# Designing a minibinder against the complementary adaptation response regulator homolog

The target is the complementary adaptation response regulator homolog from Cyanobacteriota.

Target sequence: MEKQSCNPADLMDQATETRQPNACGHETRPRTILIIDDEEAIQMVIRFGLQMTASWTVLTADSGLTGVQIAQAEQPDAILLDYMMPKMDGMATLKALQSCSETNRIPVIFLTAKVQSLEEQLQTLGISGVITKPFNALDLSKQIAKILEWIE

Starting binder: SPPDPPGSVTRAAKREAVAILRQIEIAMFGGDLDAAERALAKLAAMLERNKNASTEPSVIYLGILSNFLREVIEKVRELRAQ

Modelled complex:
Amino acid sequence: MEKQSCNPADLMDQATETRQPNACGHETRPRTILIIDDEEAIQMVIRFGLQMTASWTVLTADSGLTGVQIAQAEQPDAILLDYMMPKMDGMATLKALQSCSETNRIPVIFLTAKVQSLEEQLQTLGISGVITKPFNALDLSKQIAKILEWIE
Amino acid sequence: SPPDPPGSVTRAAKREAVAILRQIEIAMFGGDLDAAERALAKLAAMLERNKNASTEPSVIYLGILSNFLREVIEKVRELRAQ
């Protein structure tokens, strides 16, 4: 059986071939966002929201290990990282990203229900921000852009 | 896999939600609003079957998205009718 890949890297490869800025100075640079979250329904909701509101490319990883590998290979503009994942929690994944020279400058935003404690630790942890779960995926591109000071 | 906790969304329900979202995506990008509405109705039915898990994050996200997609489809129909 030939396997058709629905791998985020395959989708991103197609998107990068076709990326062009819009004319006349109203455009923002197309963004590539890596989502590290083991729940596929949440990955799809985020993809819907970011694609519909900002036309950003979304890569997905269902574990911290896969997320680090994709971040190294694809160099996303930002990473949304689920704070609580079964086998490799968000803190362990953050440490792995920060210990690799190829990924340690990629901004990381945590997706978490535990917003208050992490907001107090942003500089110590080296993360760019926190987005509260549950979130409205249709606001997500604006929240990311605000945290990262991107022009939207 | 461990059994699903009481009051949570099962793994089968989560797989169903993903499949329905893919149907909605295909229908909307293909311009087939009737297919999009049929798929959205399946999502609403799935959310109703899982209403006892209304505080679970997956249910909350899907509910918000479902309401938004309904509004978008209604708006597109209004614009096509002009």
């Amino acid at each position: 059986m030939e396997k058709q890949s629905c791998n985020p890297a395959d989708l991103m490869d197609q998107a990068t071939e076709t990326r062009q800025p819009n004319a006349c100075g109203h455009e923002t640079r197309p963004r590539t966002i890596l989502i590290i979250d083991d729940e596929e329904a949440i990955q799809m909701v985020i993809r819907f929201g970011l694609q519909m509101t900002a036309s950003w490319t979304v890569l997905t990883a269902d574990s911290g290990l896969t997320g680090v590998q994709i971040a190294q290979a694809e160099q996303p503009d930002a990473i949304l990282l689920d704070y609580m994942m079964p086998k490799m929690d968000g803190m362990a994944t953050l440490k792995a990203l920060q210990s690799c020279s190829e990924t340690n400058r990629i901004p990381v935003i945590f997706l978490t229900a535990k917003v208050q404690s992490l907001e107090e630790q942003l500089q110590t942890l080296g993360i760019s921000g926190v987005i509260t779960k549950p979130f409205n995926a249709l606001d997500l591109s604006k929240q990311i852009a605000k945290i990262l000071e991107w022009i939207e | 896999s461990p059994p699903d906790p009481p009051g949570s969304v099962t793994r089968a329900a989560k797989r169903e939600a993903v499949a329905i979202l893919r149907q909605i995506e295909i229908a909307m990008f293909g311009g087939d609003l009737d297919a999009a509405e049929r798929a959205l109705a399946k999502l609403a039915a799935m959310l109703e079957r899982n209403k006892n898990a209304s505080t679970e994050p997956s249910v909350i996200y899907l509910g918000i998205l479902s309401n938004f997609l309904r509004e978008v489809i209604e708006k597109v129909r209004e614009l096509r009718a002009q």

All structures and effects on binding here are computed predictions about the interface, and none is measured.

## Helix 3 and its neighbours

The first mutant changes the binder by Arg22Lys and Tyr61Glu. Arg22, on helix 1, forms a salt bridge with target Glu40, while Tyr61, on helix 3, lies against target Ile42 and the loop residues Lys133, Pro134 and Phe135. The pair is predicted to be very helpful, and this becomes the best design so far.

Lys22 keeps the bridge and adds contact with target Met44. Glu61 rests on target Pro134 and Phe135 and hydrogen bonds to the latter's backbone. The binder shifts, bringing its Pro57 onto that loop and its Ser58 onto target Ile42. Removing the bulky ring may let the helix settle, though neither change is tested alone.

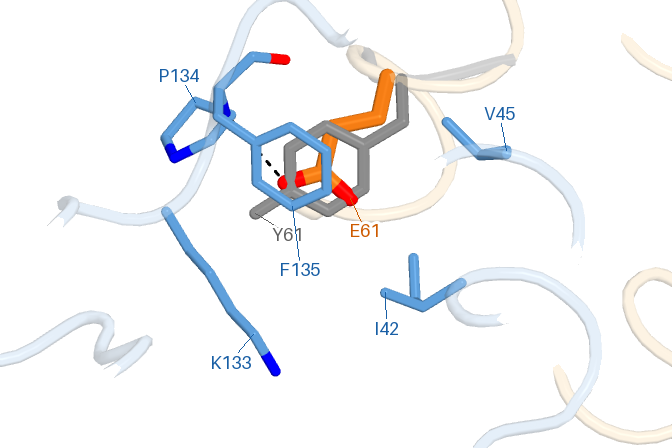
Tyr61Glu near target Ile42, Pro134 and Phe135, with the old binder laid onto the new pose, the old side chain gray, the new one orange and target residues blue. In every panel, a dashed line is a polar contact in that particular model; a bond that most other predictions lack is treated as absent in the text.

Val76Leu and Arg80Trp enlarge two residues near the end of helix 3 that have no stable contact with the target. They are predicted to be very harmful and are dropped. Leu76 reaches target Gln14 and Ala15, and Trp80 meets target Leu11 and hydrogen bonds to Gln14. These added contacts do not explain the loss.

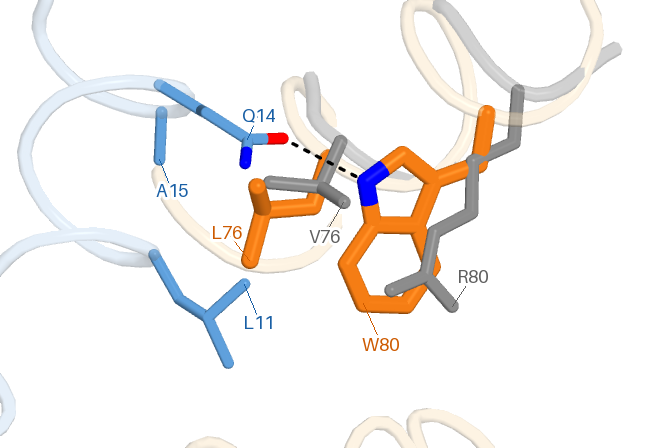
Val76Leu and Arg80Trp beside target Leu11, Gln14 and Ala15.

Met28Ile alters a residue that grazes target Met52, and Glu61Tyr replaces the glutamate bonded to the target loop. This mutant is predicted to be very harmful. Ile28 touches target Pro8. Tyr61 spreads over the loop and target Ile42 and Val45, but the backbone hydrogen bond disappears, and binder Pro57 and Ser58 lose their contacts. The ring may hold its neighbours away from the surface.

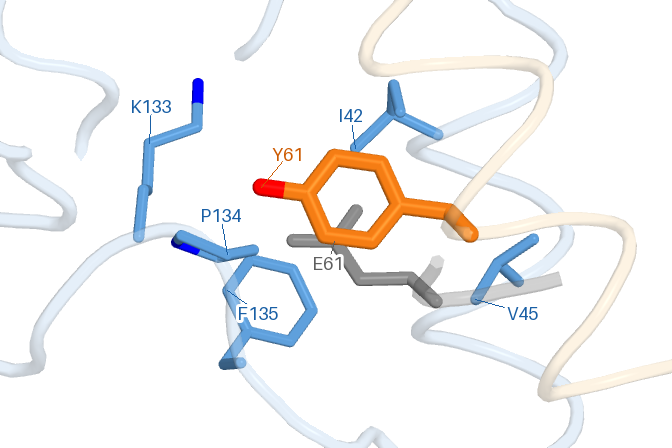
Glu61Tyr among target Ile42, Val45, Lys133, Pro134 and Phe135.

Met28Ile next comes with Glu71Gln. The methionine only brushes target Met52, and the glutamate has no regular partner. Together the changes are predicted to be harmful. Ile28 again finds target Pro8, while Gln71 stays free. A branched side chain may suit position 28 poorly, and the smaller loss here suggests that Tyr61 adds to the damage in the previous mutant.

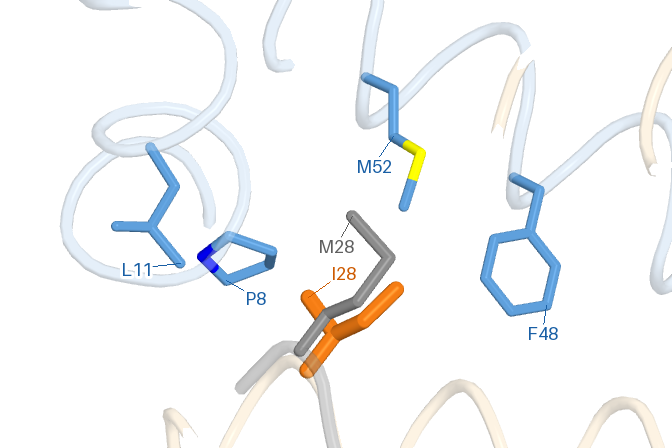
Met28Ile with target Pro8, Leu11, Phe48 and Met52.

Glu61Ile and Leu65Phe replace the glutamate on target Pro134 and Phe135 and a leucine on target Val45 and Phe48. The combination is predicted to be very helpful, and both changes join Lys22 in the best design so far.

Ile61 gives up the hydrogen bond but touches target Ile42 as well as Pro134 and Phe135. Phe65 keeps the leucine's partners. Binder Met28 now meets target Phe48, and binder Leu21 trades Phe48 for target Ala41 and Val45. Salt bridges from binder Lys14 and Lys22 to target Glu39 and Glu40 are lost. Better filling of this nonpolar surface probably outweighs them, although the credit cannot be divided between the changes.

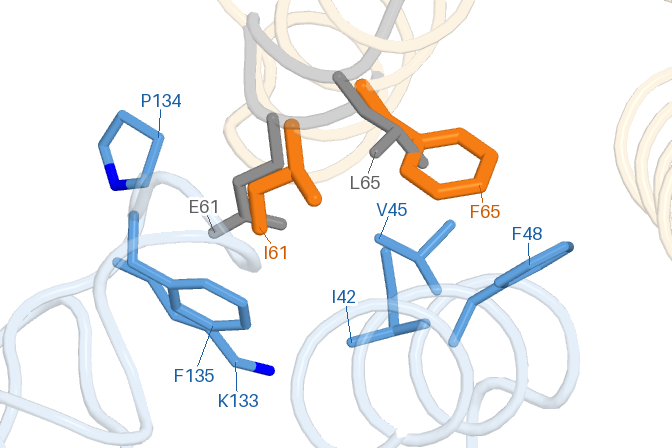
Glu61Ile and Leu65Phe against target Ile42, Val45, Phe48, Pro134 and Phe135.

Ser66Ala and Glu71Gln alter helix 3 residues without lasting target contacts. They are predicted to be harmless but bring no gain, so they are not kept. Neither new side chain engages the target, which probably explains why little happens.

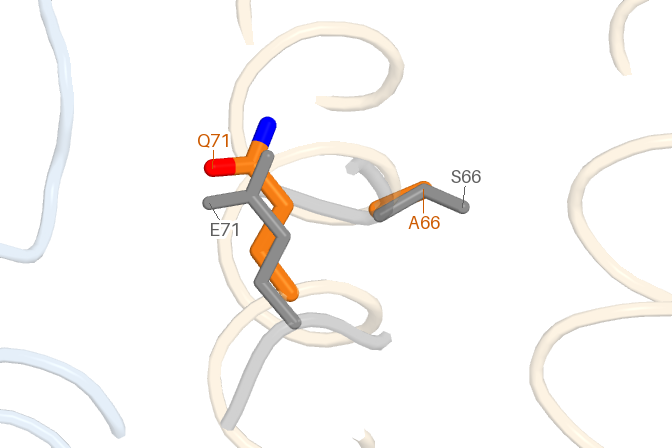
Ser66Ala and Glu71Gln, with no target residue near enough to draw.

Ile61Tyr replaces the isoleucine on target Ile42, Pro134 and Phe135, while Arg80Lys replaces an arginine that skims target Leu11 and Gln14. The result is predicted to be very harmful. Tyr61 gains target Lys133 but loses Phe135, Lys80 has no partner, and binder Leu69 leaves target Met52. Tyrosine again belongs to the poorer design, suggesting that this site prefers something smaller.

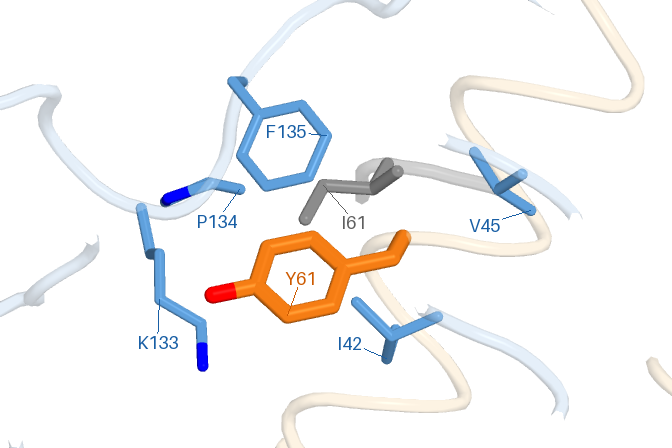
Ile61Tyr beside target Ile42, Lys133, Pro134 and Phe135.

## The binder loop and the central nonpolar patch

Glu56Lys reverses a loop charge lying near the like-charged target Glu39, and Glu71Gln again alters an unengaged residue. This mutant is predicted to be harmless, with no advantage, and is set aside. Neither new residue holds a target contact, though binder Val76 gains target Leu11. The apparent repulsion may cost little, perhaps because water screens it.

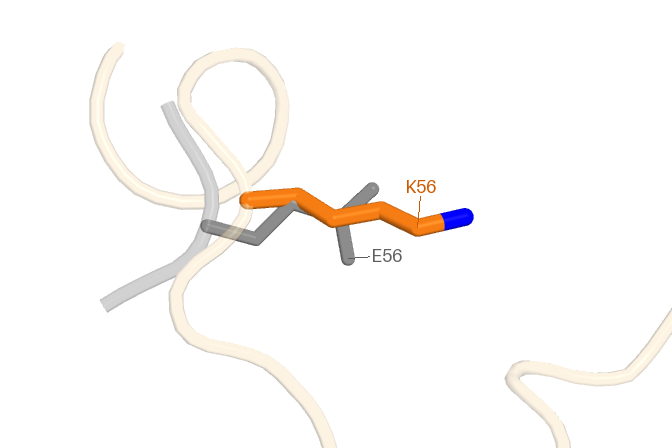
Glu56Lys, with no target residue close enough to show.

Ile60Thr and Phe65Leu shrink the residues on target Pro134 and on target Val45 and Phe48, respectively. They are predicted to be very harmful. Both keep their partners, but binder Met28 loses target Phe48, while the lysine bridges to target Glu39 and Glu40 return. The smaller side chains probably bury less nonpolar surface, a loss the bridges do not repay.

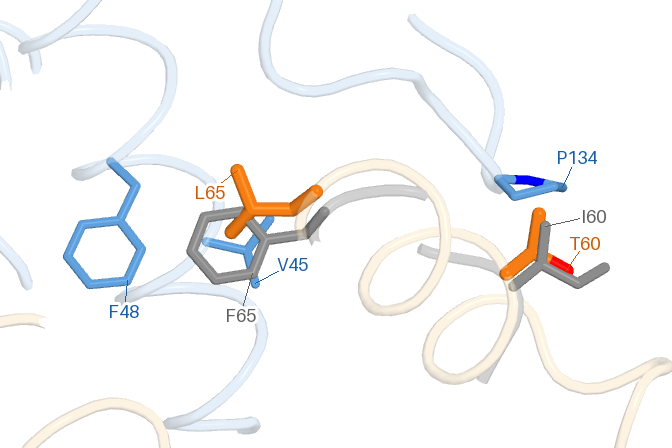
Phe65Leu and Ile60Thr with target Val45, Phe48 and Pro134.

## Helices 1 and 3 along the target's central helix

Val18Gly removes a side chain resting on target Glu40, Ala41 and Met44, and Leu79Ile alters one that just reaches target Gln14 and Ala15. The pair is predicted to be harmful. Gly18 retains only a faint contact with target Ala41, Ile79 has none, and the binder shifts. Glycine may both leave a gap and loosen helix 1.

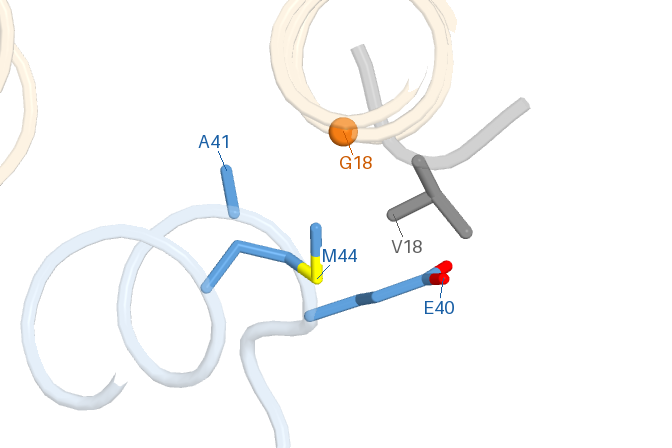
Val18Gly facing target Glu40, Ala41 and Met44.

Leu21Phe and Arg80Tyr introduce aromatic rings. Leu21 sits on target Ala41, Met44 and Val45, whereas Arg80 hardly meets target Leu11 and Gln14. This mutant is predicted to be very harmful. Phe21 exchanges target Ala41 for Phe48, and Tyr80 lies on target Cys6 and hydrogen bonds to its backbone. The ring at 21 may fit the leucine's space poorly, but either change could be responsible.

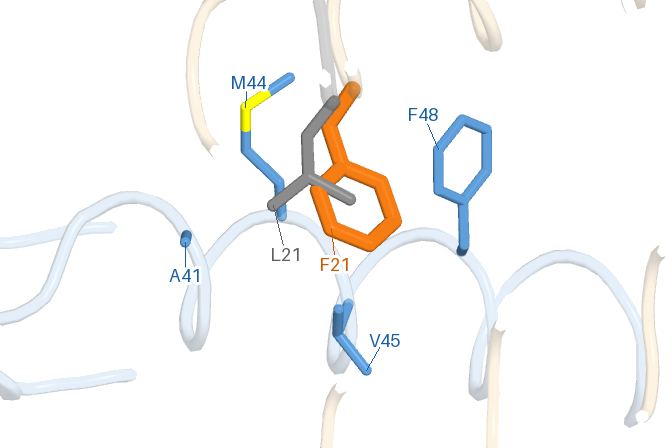
Leu21Phe against target Ala41, Met44, Val45 and Phe48.

Lys22Arg and Phe65Leu restore two starting residues, replacing a lysine on target Met44 and the ring on target Val45 and Phe48. The reversal is predicted to be very harmful. Arg22 adds a bridge to target Glu40 and Leu65 keeps the ring's partners, yet binder Leu21 loses target Val45 and binder Met28 loses target Phe48. This suggests that Phe65 supports the packing around it.

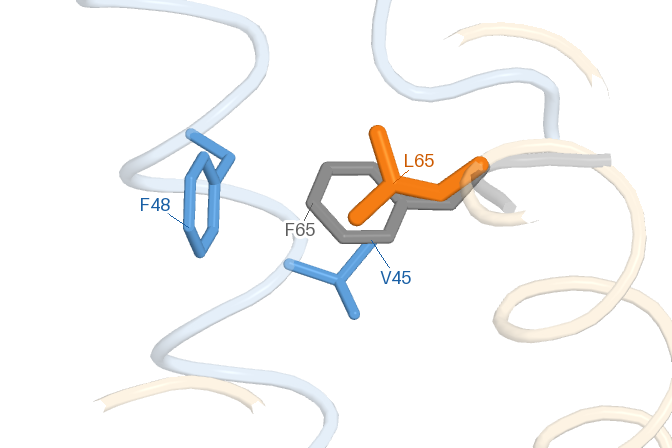
Phe65Leu beside target Val45 and Phe48.

Val18Leu enlarges the valine on target Glu40, Ala41 and Met44, and Pro57Leu replaces the proline on target Lys133. These changes are predicted to be harmful. Leu18 loses target Met44, while Leu57 adds target Pro134. Leucine's shape may fit less well at 18, or helix 3 may miss the rigid proline at its start.

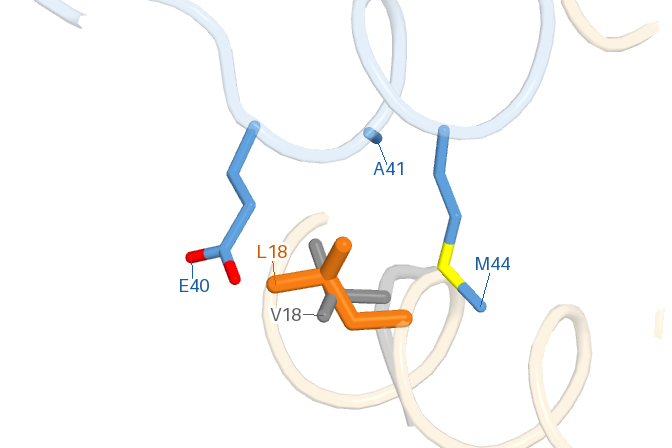
Val18Leu near target Glu40, Ala41 and Met44.

Val18His puts a polar ring at the same site, alongside Phe29Tyr, which alters a residue on target Pro8. The outcome is predicted to be harmful. His18 keeps the valine's partners and hydrogen bonds to target Glu40. Tyr29 moves to target Asn7, and binder Met28 leaves target Phe48 for Pro8. The cost may therefore lie in this rearranged end of helix 1.

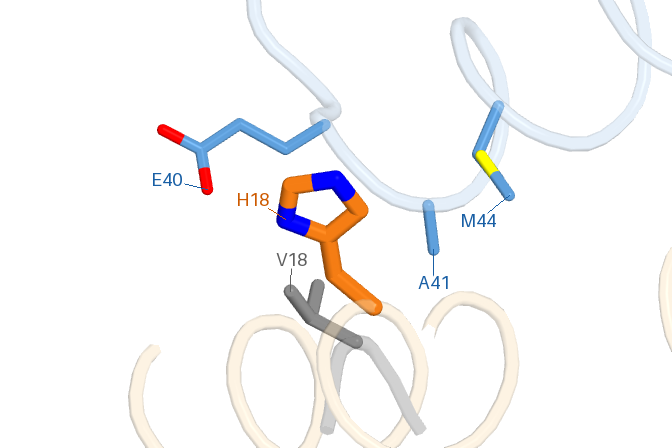
Val18His with target Glu40, Ala41 and Met44.

Glu25Asp shortens a residue that bridges to target Arg47 and leans on Phe48, while Phe65Tyr adds a hydroxyl to the ring on target Val45 and Phe48. Together they are predicted to be harmful. Asp25 loses the bridge and only grazes target Phe48. Tyr65 keeps its partners, but binder Leu69 leaves target Met52. Aspartate seems too short, and a hydroxyl may be costly in nonpolar surroundings.

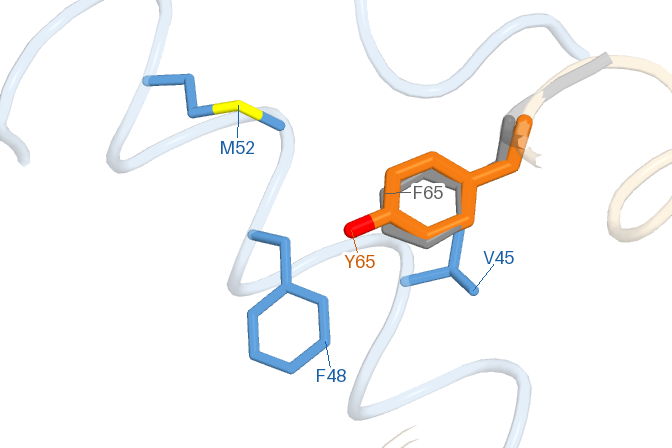
Phe65Tyr among target Val45, Phe48 and Met52.

Ser58Ile enlarges a residue on target Ile42, and Phe65Leu removes the ring from target Val45 and Phe48. The mutant is predicted to be harmful. Ile58 covers target Ala41 and Ile42, but binder Ile61 loses Ile42, and Leu65 holds only target Val45. Added bulk at 58 apparently does not make up for less at 65.

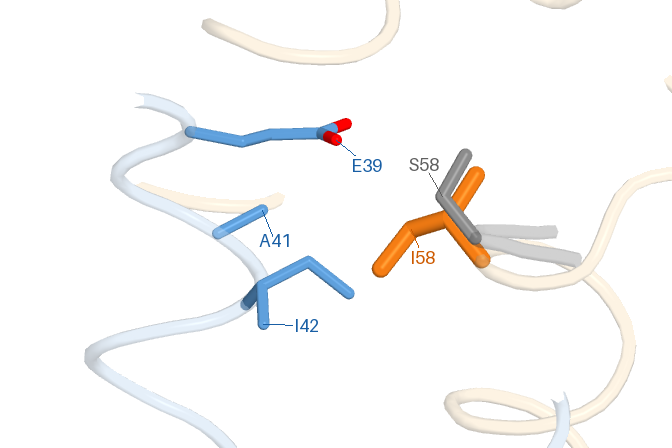
Ser58Ile beside target Glu39, Ala41 and Ile42.

Asp32Tyr alters a loop residue with no settled contact, while Phe65Glu puts a charge in place of the ring on target Val45 and Phe48. The combination is predicted to be very harmful. Tyr32 remains free. The binder shifts, carrying Glu65 to target Pro134, Phe135 and Asn136, with a hydrogen bond between its backbone and that of Phe135. Binder Ser58 and Ile61 lose target Ile42. The nonpolar patch probably cannot accommodate a buried carboxylate.

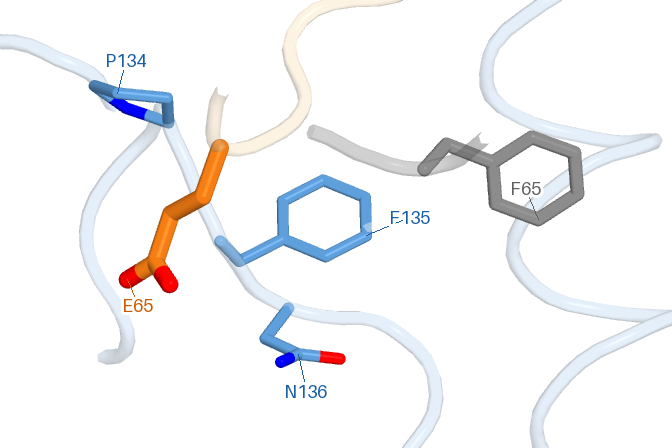
Phe65Glu near target Pro134, Phe135 and Asn136, with the old binder laid onto the new pose.

Val18Ala trims the valine on target Glu40, Ala41 and Met44, and Ile24Arg replaces an isoleucine on target Phe48. This pair is predicted to be very harmful. The binder cannot be placed reliably, so its contacts are unknown. Lost packing and a new charge beside target Phe48 and Arg47 are plausible causes.

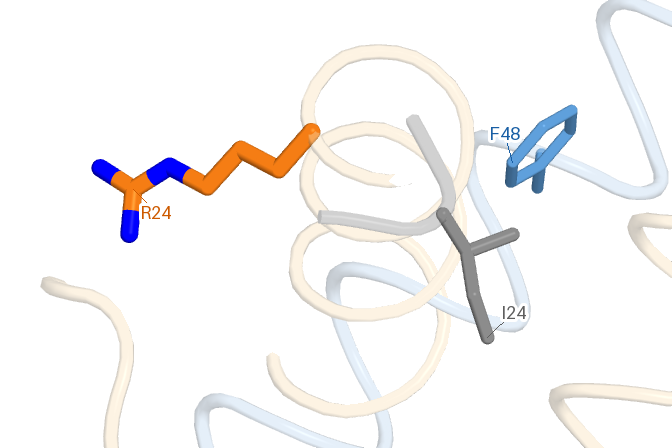
Ile24Arg beside target Phe48, with the mutant laid onto the earlier design's pose.

Val18Arg and Met28Trp enlarge that same valine and the methionine on target Leu11 and Phe48. They are predicted to be harmless, without improvement, and are not kept. Arg18 preserves the valine's contacts and bridges to target Glu40, Trp28 lies on target Phe48 and Met52, and binder Lys22 loses target Met44. Position 18 seems to accept a long, flexible side chain that maintains the packing, although the changes could offset each other.

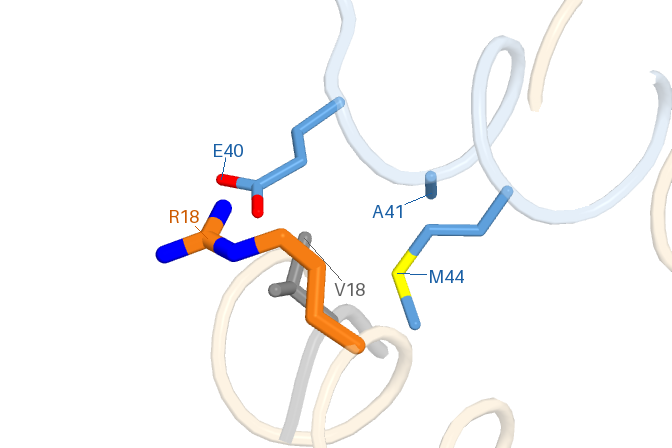
Val18Arg facing target Glu40, Ala41 and Met44.

## The whole interface

The best design overall comes from the fifth mutant. It differs from the start by Arg22Lys, Tyr61Ile and Leu65Phe, and is predicted to bind far better, with a confidently modelled interface.

Final binder: SPPDPPGSVTRAAKREAVAILKQIEIAMFGGDLDAAERALAKLAAMLERNKNASTEPSVIILGIFSNFLREVIEKVRELRAQ

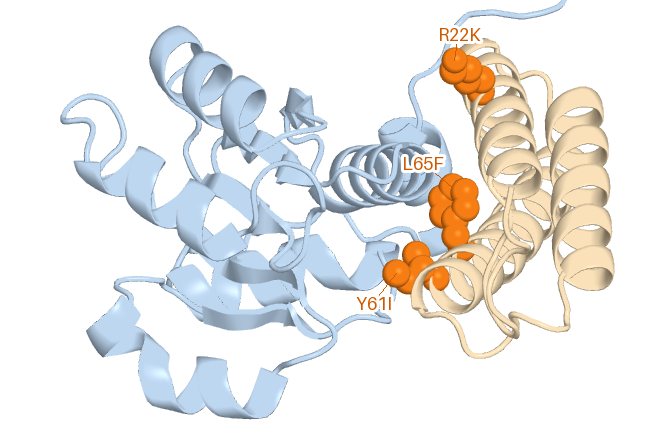
The final complex, with the target pale blue, the binder pale orange and side chains that differ from the start as orange spheres.

The predictions favor close nonpolar packing from both contacting helices. On binder helix 3, they prefer phenylalanine at 65 over target Val45 and Phe48, and a compact hydrophobe such as isoleucine at 61 between target Ile42, Pro134 and Phe135, with binder Pro57, Ser58 and Ile60 alongside. On helix 1, they favor keeping Val18 and Leu21 against target Ala41 and Met44, Ile24 and Met28 against target Phe48, and a glutamate at 25 long enough to reach target Arg47.

Because the changes come in pairs, these preferences are inferences. The predictions argue against tyrosine at 61, against leucine, tyrosine or glutamate at 65, and more tentatively against very small residues at 18, a ring at 21 or a charge at 24. They do not reward extra contacts at the far end of helix 3, or salt bridges gained at the expense of the central packing.